Q: The target is chorismate mutase from Gammaproteobacteria: MRNVFLLLICLFMSHSSFAANYAEDTFQAINERLSYMKDVALFKAQKGAPVEDVERERVVLDKAKEEAAGHGVDPTSVSDFFSAQISAAKAIQFRYRADWLSDADALKQSARDLQAEVRPALLKLGDAIIIAIADKLKNEGPFTDAERDLFNDTLTIENLSQRDKDMIFQALKQIRLQQ

The starting design is a 63-residue minibinder: DDEDDDDEKEEAYQQLERILIMLIKIYIEVEDSGDDDDDTKEALEFLEEMMQFVYALRRAVLS

Backbone model:
Amino acid sequence: MRNVFLLLICLFMSHSSFAANYAEDTFQAINERLSYMKDVALFKAQKGAPVEDVERERVVLDKAKEEAAGHGVDPTSVSDFFSAQISAAKAIQFRYRADWLSDADALKQSARDLQAEVRPALLKLGDAIIIAIADKLKNEGPFTDAERDLFNDTLTIENLSQRDKDMIFQALKQIRLQQ
Amino acid sequence: DDEDDDDEKEEAYQQLERILIMLIKIYIEVEDSGDDDDDTKEALEFLEEMMQFVYALRRAVLS
């Protein structure tokens, strides 16, 4: 009896590990993309460049809407999500800059190479997020509160606040396929 | 004339960003103090209001 129970638990756990998890894939891509904001903040600090670039943000948002449409996602429905993600990325960068005000050696840190590693990764992950969202919507329907705990457990980047996470998740629930 | 205005706006934008970073630093230190009394909550609310004001003013400088 006990040995059969343990075998069933192991089989169930093994079976679950092969199941696609479109929501988790989306959340991991968001978290990984945000992980590069420390490197971006350090580069900007070392150059004396501002954290915020409003014109670039507009270009990023417009491009993200075009990419969403290209994957059959309603481009109007993604605006709040990309705005929340841009806002979270800025918040992380500002918080690192604030942390470094009291750390005389902070600006001497090594970062991942902006041109060779960071920028290509940000582009790739931007595309991956849109593709993962499209796959989630097509296979499982919209994001709902059922995924909130998984979202909160997956987004673990330093200097990302619960308020930032809540804004991203609420906006993620608004995303729809084109009809 | 327009060129001088643009230089002054850019400098103000960057100075307001520095102020914003300092306010964020203070907010983090107050929050990290671990205090959960009414004075601490009022300080965090005031700092949040000031950060929102500085952020809005910084955006207005560009327009």
């Amino acid at each position: 009896m006990r040995n059969v129970f343990l075998l069933l638990i192991c089989l169930f756990m093994s079976h679950s590990s092969f199941a696609a998890n479109y929501a988790e894939d989306t959340f991991q891509a968001i978290n990984e993309r945000l992980s590069y904001m420390k490197d971006v903040a350090l580069f900007k600090a070392q150059k004396g460049a501002p954290v915020e670039d409003v014109e670039r943000e507009r270009v990023v948002l417009d491009k993200a809407k075009e990419e969403a449409a290209g994957h059959g996602v309603d481009p109007t429905s993604v605006s709040d999500f990309f705005s929340a993600q841009i806002s979270a990325a800025k918040a992380i960068q500002f918080r690192y800059r604030a942390d470094w005000l009291s750390d005389a050696d902070a600006l001497k840190q090594s970062a991942r190479d902006l041109q060779a590693e960071v920028r290509p990764a940000l582009l790739k992950l931007g595309d991956a997020i849109i593709i993962a969202i499209a796959d989630k919507l097509k296979n499982e329907g919209p994001f709902t509160d059922a995924e909130r705990d998984l979202f909160n457990d997956t987004l673990t980047i330093e200097n990302l606040s619960q308020r930032d996470k809540d804004m991203i998740f609420q906006a993620l629930k608004q995303i729809r396929l084109q009809q | 004339d327009d060129e001088d205005d643009d230089d002054e706006k850019e400098e103000a934008y960057q100075q307001l960003e520095r102020i914003l970073i300092m306010l964020i630093k203070i907010y983090i230190e107050v929050e990290d103090s671990g205090d959960d009394d009414d004075d601490t909550k009022e300080a965090l609310e005031f700092l949040e209001e000031m950060m929102q004001f500085v952020y809005a003013l910084r955006r207005a400088v560009l327009s």

Where do they meet?

A: Binder helix 1 lays L20, I21, I24, K25 and I28 along the target helix spanning F94 to S102, while Y13 and E17 reach the target's P50–E52 loop. From helix 2, Y55, R58 and R59 gather around target E52, and E48 pairs with target R163. All structures and binding outcomes here are computed, not measured.

Q: With that design as the parent, what does E17K/L62I do?

A: Its predicted effect is negative, and the candidate has no reliable placement. Binder E17 rests against target P50, V51 and F94 and hydrogen-bonds to the V51 backbone, an arrangement lysine may not reproduce. Binder L62 has no stable contact to lose.

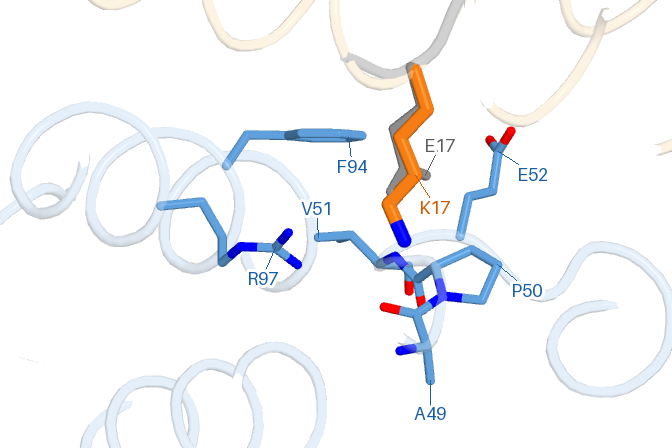
E17K overlaid on the parent's pose near target P50, V51 and F94, with the old side chain gray, the new one orange and target residues blue. Only one of the repeated predictions is pictured each time, with dashes for its possible hydrogen bonds; the text goes by what most predictions agree on, which may be fewer bonds.

Q: What about Y13E/R59A?

A: The predicted effect is negative, with the pose uncertain. The replacements remove Y13's hydrogen bond to target E52 and R59's salt bridges to target E52 and E57. Added negative charge may suit this acidic patch poorly.

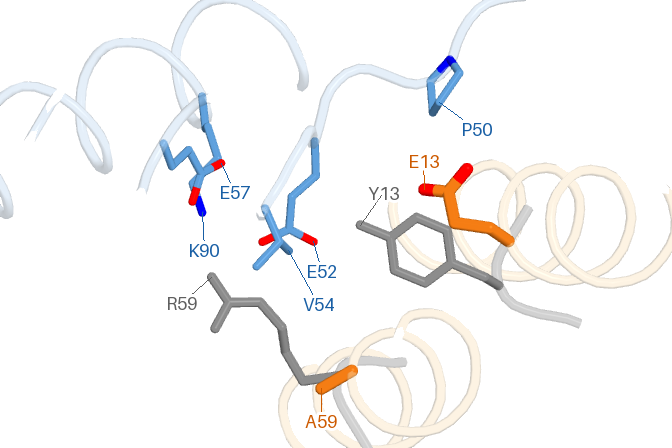
Y13E/R59A beside target E52, V54 and E57.

Q: And I21K/E48D/Y55F?

A: This is predicted to be negative, leaving no clear binding mode. Binder I21 nestles among target F94, R97, A98 and L101, where burying a charge could be costly. The candidate also shortens the acid facing target R163 and removes Y55's hydrogen-bonding hydroxyl.

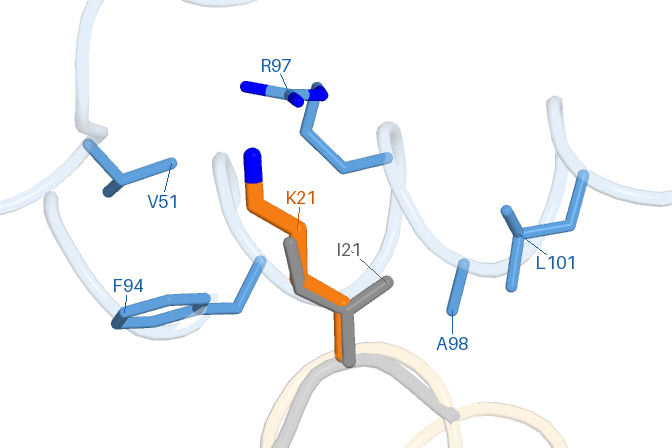
I21K on the parent's pose, among target F94, R97, A98 and L101.

Q: How does L20Q/I21Y/R59K fare?

A: The prediction is negative, and the placement is doubtful. Glutamine puts a polar group where L20 meets target F94, and tyrosine may crowd I21's space. Lysine keeps R59's charge but alters its reach.

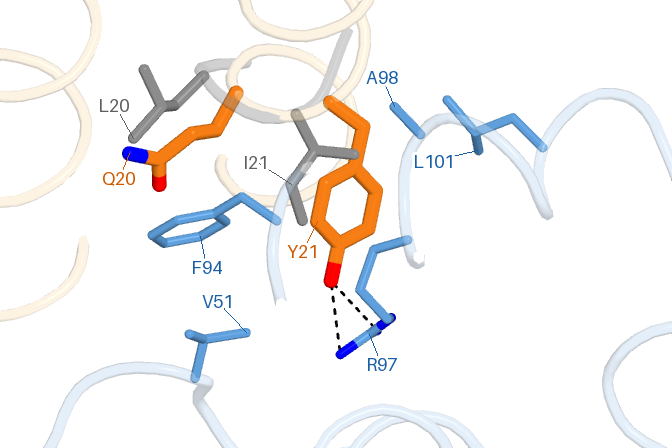
L20Q/I21Y facing target F94, A98 and L101.

Q: What follows from I24V/E48K/R59Q?

A: A negative predicted effect, without a dependable pose. Binder E48 and R59 give up the charges behind their salt bridges, which may matter more than trimming I24 against target F94, R95 and A98.

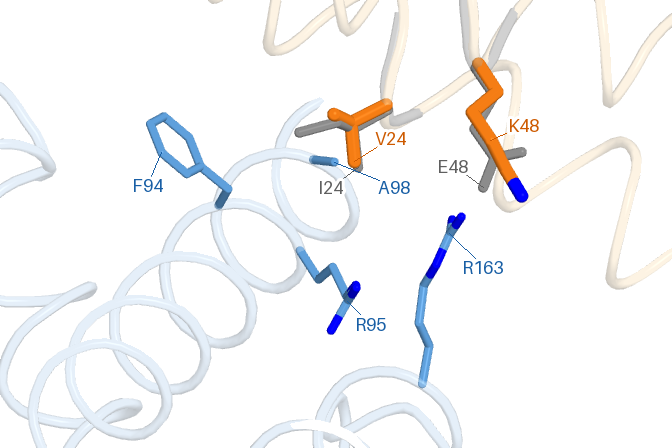
I24V/E48K on the parent's pose, with target F94, R95, A98 and R163.

Q: And from L20V/I21E/Y55N?

A: Here too the predicted effect is negative and the pose unresolved. Shrinking L20 and charging I21 probably weaken the nonpolar cover over target F94, while asparagine may fall short of Y55's target partners, E52 and K90.

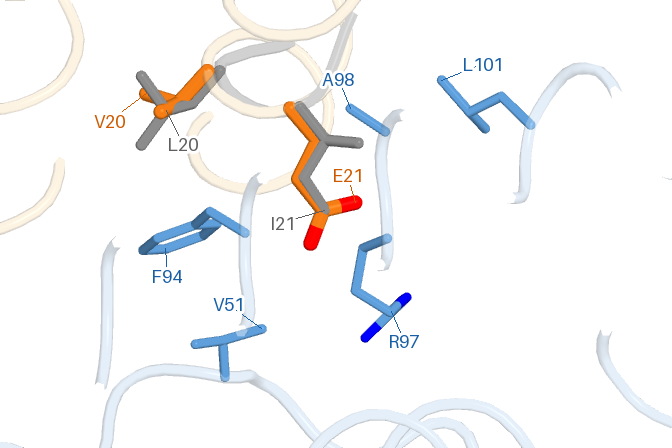
L20V/I21E on the parent's pose, near target F94 and L101.

Q: What does Y13L/Q14L do?

A: The predicted effect is strongly positive, and this becomes the parent. Binder L14 settles against target P50, which glutamine only grazed; leucine plausibly suits proline's nonpolar ring. L13 gives up the hydrogen bond to target E52. Elsewhere, binder L62 takes over from R59 against target V54, R59 is no longer near the like-charged target K90, and I28 leaves target R95. Neither replacement can be credited alone.

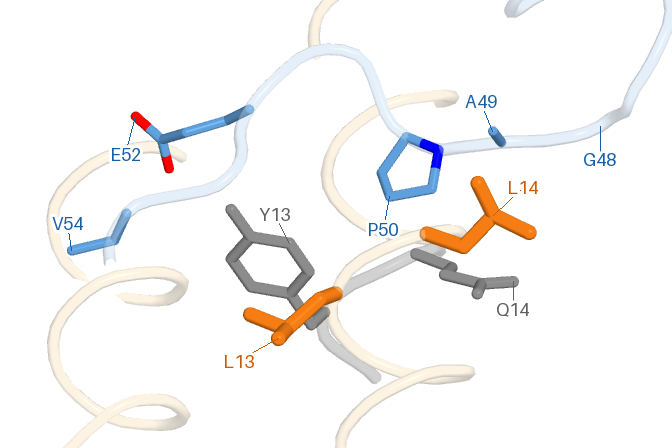
Y13L/Q14L beside target P50 and E52.

Q: How about L14Q/L20G/I21W?

A: It is strongly negative in the prediction, with no trustworthy pose. The leucines against target P50 and F94 are gone. Glycine may also loosen the helix, and tryptophan may be too bulky for position 21.

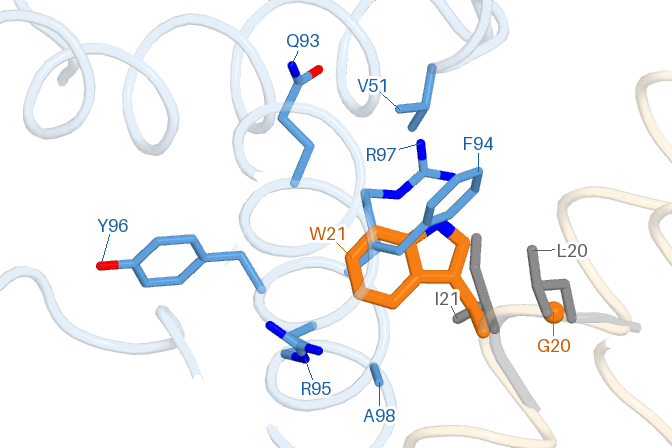
L20G/I21W on the parent's pose, facing target F94, R97 and A98.

Q: And I21V/E48Y?

A: A large negative effect is predicted, and the binder's position becomes unclear. Valine may underfill the space between target F94 and L101, while tyrosine cannot keep E48's salt bridge to target R163.

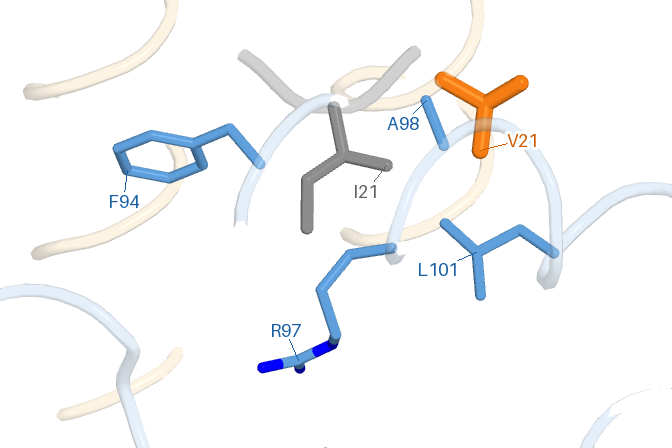
I21V among target F94, R97, A98 and L101.

Q: What happens with M22Q/E48Q?

A: The predicted effect is strongly negative, again without a settled pose. Binder M22 only brushes target L101, and Q48 lacks the charge to pair with target R163. These contacts hardly explain so large a drop.

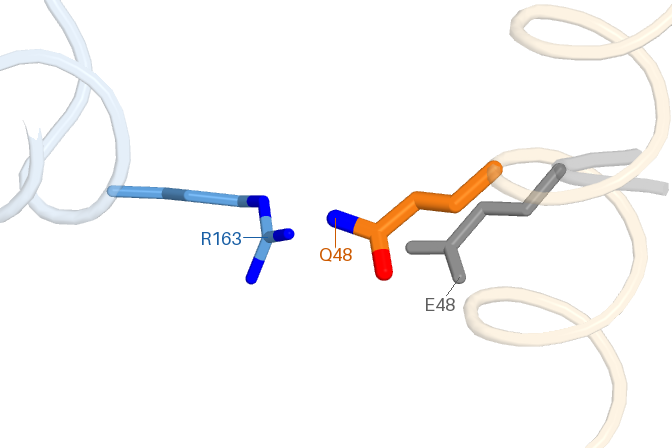
E48Q opposite target R163.

Q: And with E17L/E48S?

A: The prediction is sharply negative, and no placement is convincing. In this parent, E17 hydrogen-bonds to the backbone of target V51 and E52, which a leucine side chain cannot do. Serine also forfeits the bridge to target R163.

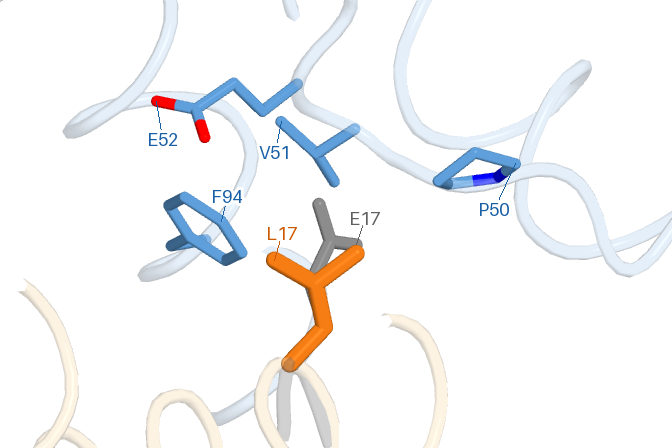
E17L on the parent's pose, beside target P50, V51 and E52.

Q: What does Q52D/Y55W bring?

A: A positive predicted effect, so both replacements carry forward. Binder Y55 has no persistent contact in this parent, whereas W55 lies against target E52 and F94, perhaps because its larger ring spans the gap. Binder position 52 holds no contact either way. E48's bridge to target R163 disappears, suggesting it is dispensable here.

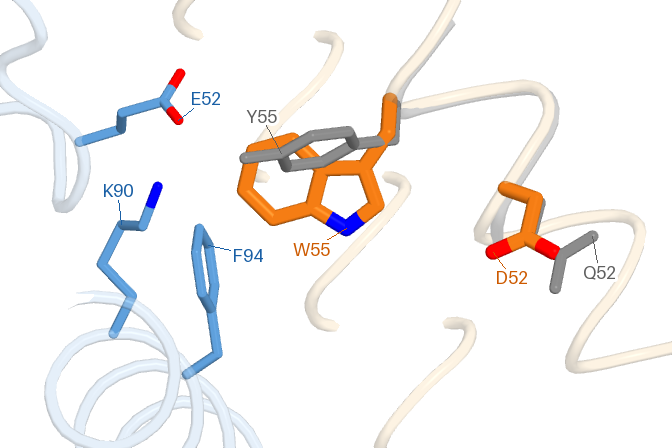
Q52D/Y55W with target E52, K90 and F94.

Q: How does E10M/I24V/I28K turn out?

A: Its predicted effect is positive, making it the parent. Binder M10 adds packing against target P50, and V24 keeps isoleucine's contacts with target F94, R95 and A98. Where I28 only skimmed the surface, K28 lies along target R95, forms a salt bridge with D99 and hydrogen-bonds to N159. Lysine's long stem and charged tip seem suited to this polar edge, though the individual contributions are unknown.

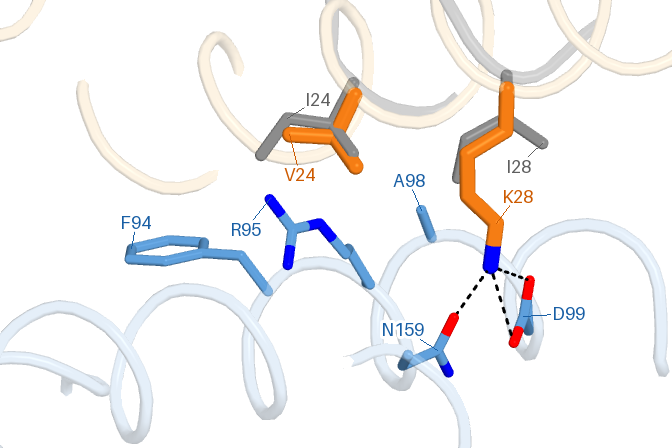
I24V/I28K against target R95, A98, D99 and N159.

Q: What about D39A/E48D?

A: The predicted effect is neutral, so the parent stays. Binder position 39 has no stable contact before or after. D48 restores the bridge to target R163, but binder R59 comes near the like-charged target K90, possibly offsetting any gain.

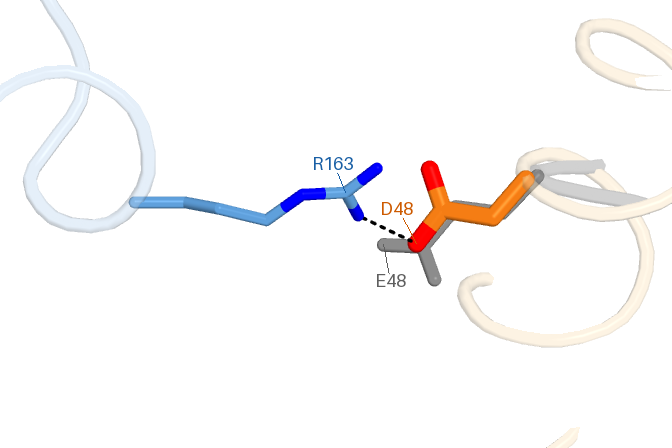
E48D opposite target R163.

Q: And L20H/M50A?

A: This has a strongly negative predicted effect. H20 still touches target F94, but binder K28 and L62 lose their packing against target R95 and V54, respectively. Histidine may be too polar here, or M50, which has no lasting target contact, may support the binder's fold.

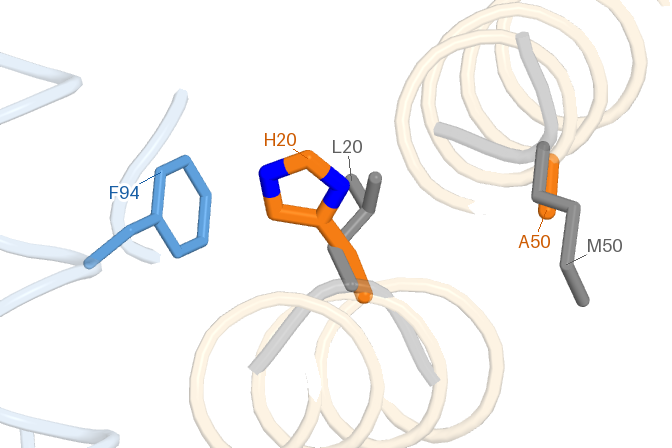
L20H/M50A with target F94.

Q: What comes of V24D/R58Y?

A: The prediction is strongly negative, with no credible pose. Aspartate puts a charge where valine meets target F94, R95 and A98, probably at a cost in shedding water. Tyrosine removes R58's salt bridge to target E52.

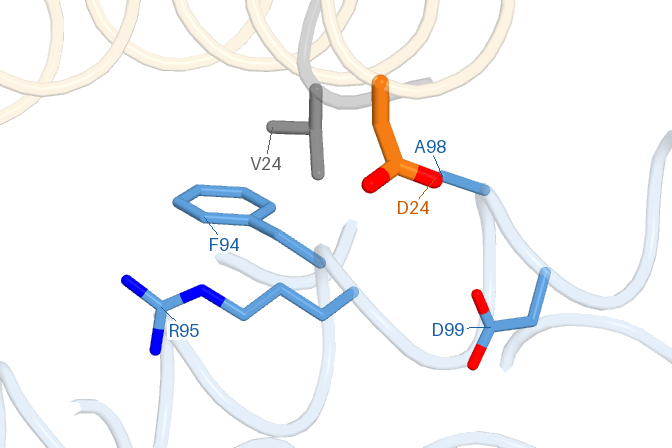
V24D near target F94, R95, A98 and D99.

Q: And of L20H/V24F/K25G?

A: A large negative effect is predicted, and the placement is uncertain. Histidine adds polarity beside target F94, and phenylalanine may overfill valine's space. Glycine removes K25's packing against target A98 and L101 and its hydrogen bond to S102.

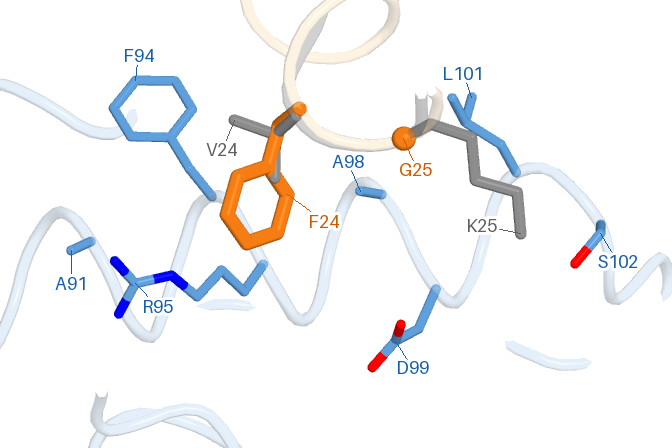
V24F/K25G on the parent's pose, along target F94, A98, L101 and S102.

Q: What does E29D/V54S/R59K do?

A: Its predicted effect is negative. K59 does not maintain arginine's salt bridge to target E52, while binder positions 29 and 54 remain without stable target contacts. Binder K25 also loses its bond to target S102, and K28 its packing against target R95, suggesting a small shift along helix 1.

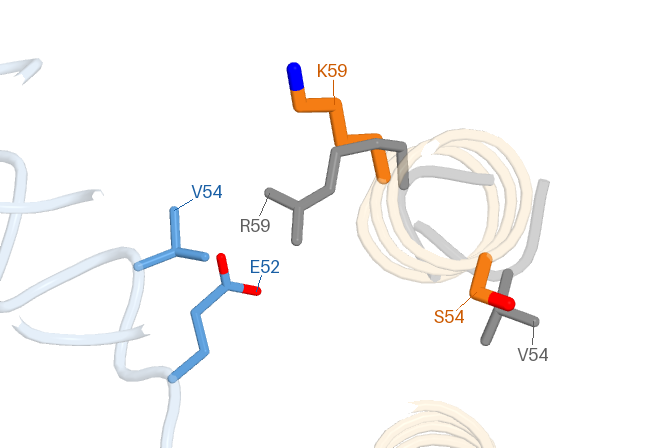
Binder V54S/R59K with target E52 and V54.

Q: Which design is best overall?

A: The one carrying E10M/Y13L/Q14L/I24V/I28K/Q52D/Y55W, predicted to be far better than the start, with a confidently modelled interface: DDEDDDDEKMEALLQLERILIMLVKIYKEVEDSGDDDDDTKEALEFLEEMMDFVWALRRAVLS

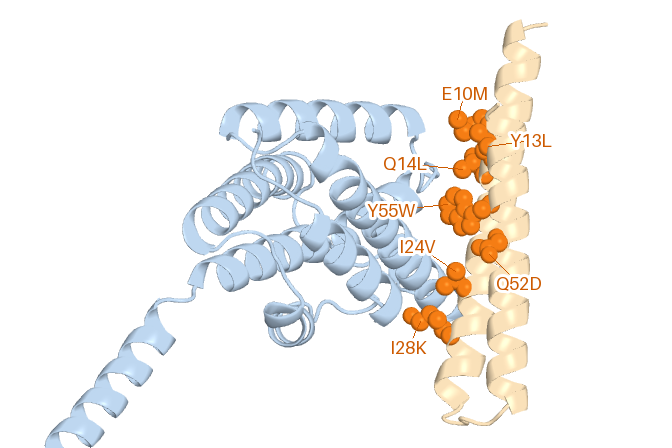
The final complex, with the target pale blue, the binder pale orange and side chains that differ from the start as orange spheres.

Q: What does this target want from a binder?

A: The predictions favor nonpolar cover for target P50, from binder M10 and L14, and for the surface around target F94, from aliphatic L20, I21 and V24 and aromatic W55. Polar anchors surround that core: binder E17 at the target's V51–E52 backbone, K25 at target S102, K28 at target D99 and N159, and R58 and R59 at target E52. Binder L62 adds packing against target V54.

Candidates with charged, polar or bulky aromatic residues at binder positions 20, 21 or 24 are disfavored, as are those replacing E17, R58 or R59. The bridge to target R163 looks optional, although every candidate without an acid at binder position 48 fares worse. Because the replacements come in groups, these preferences remain inferences.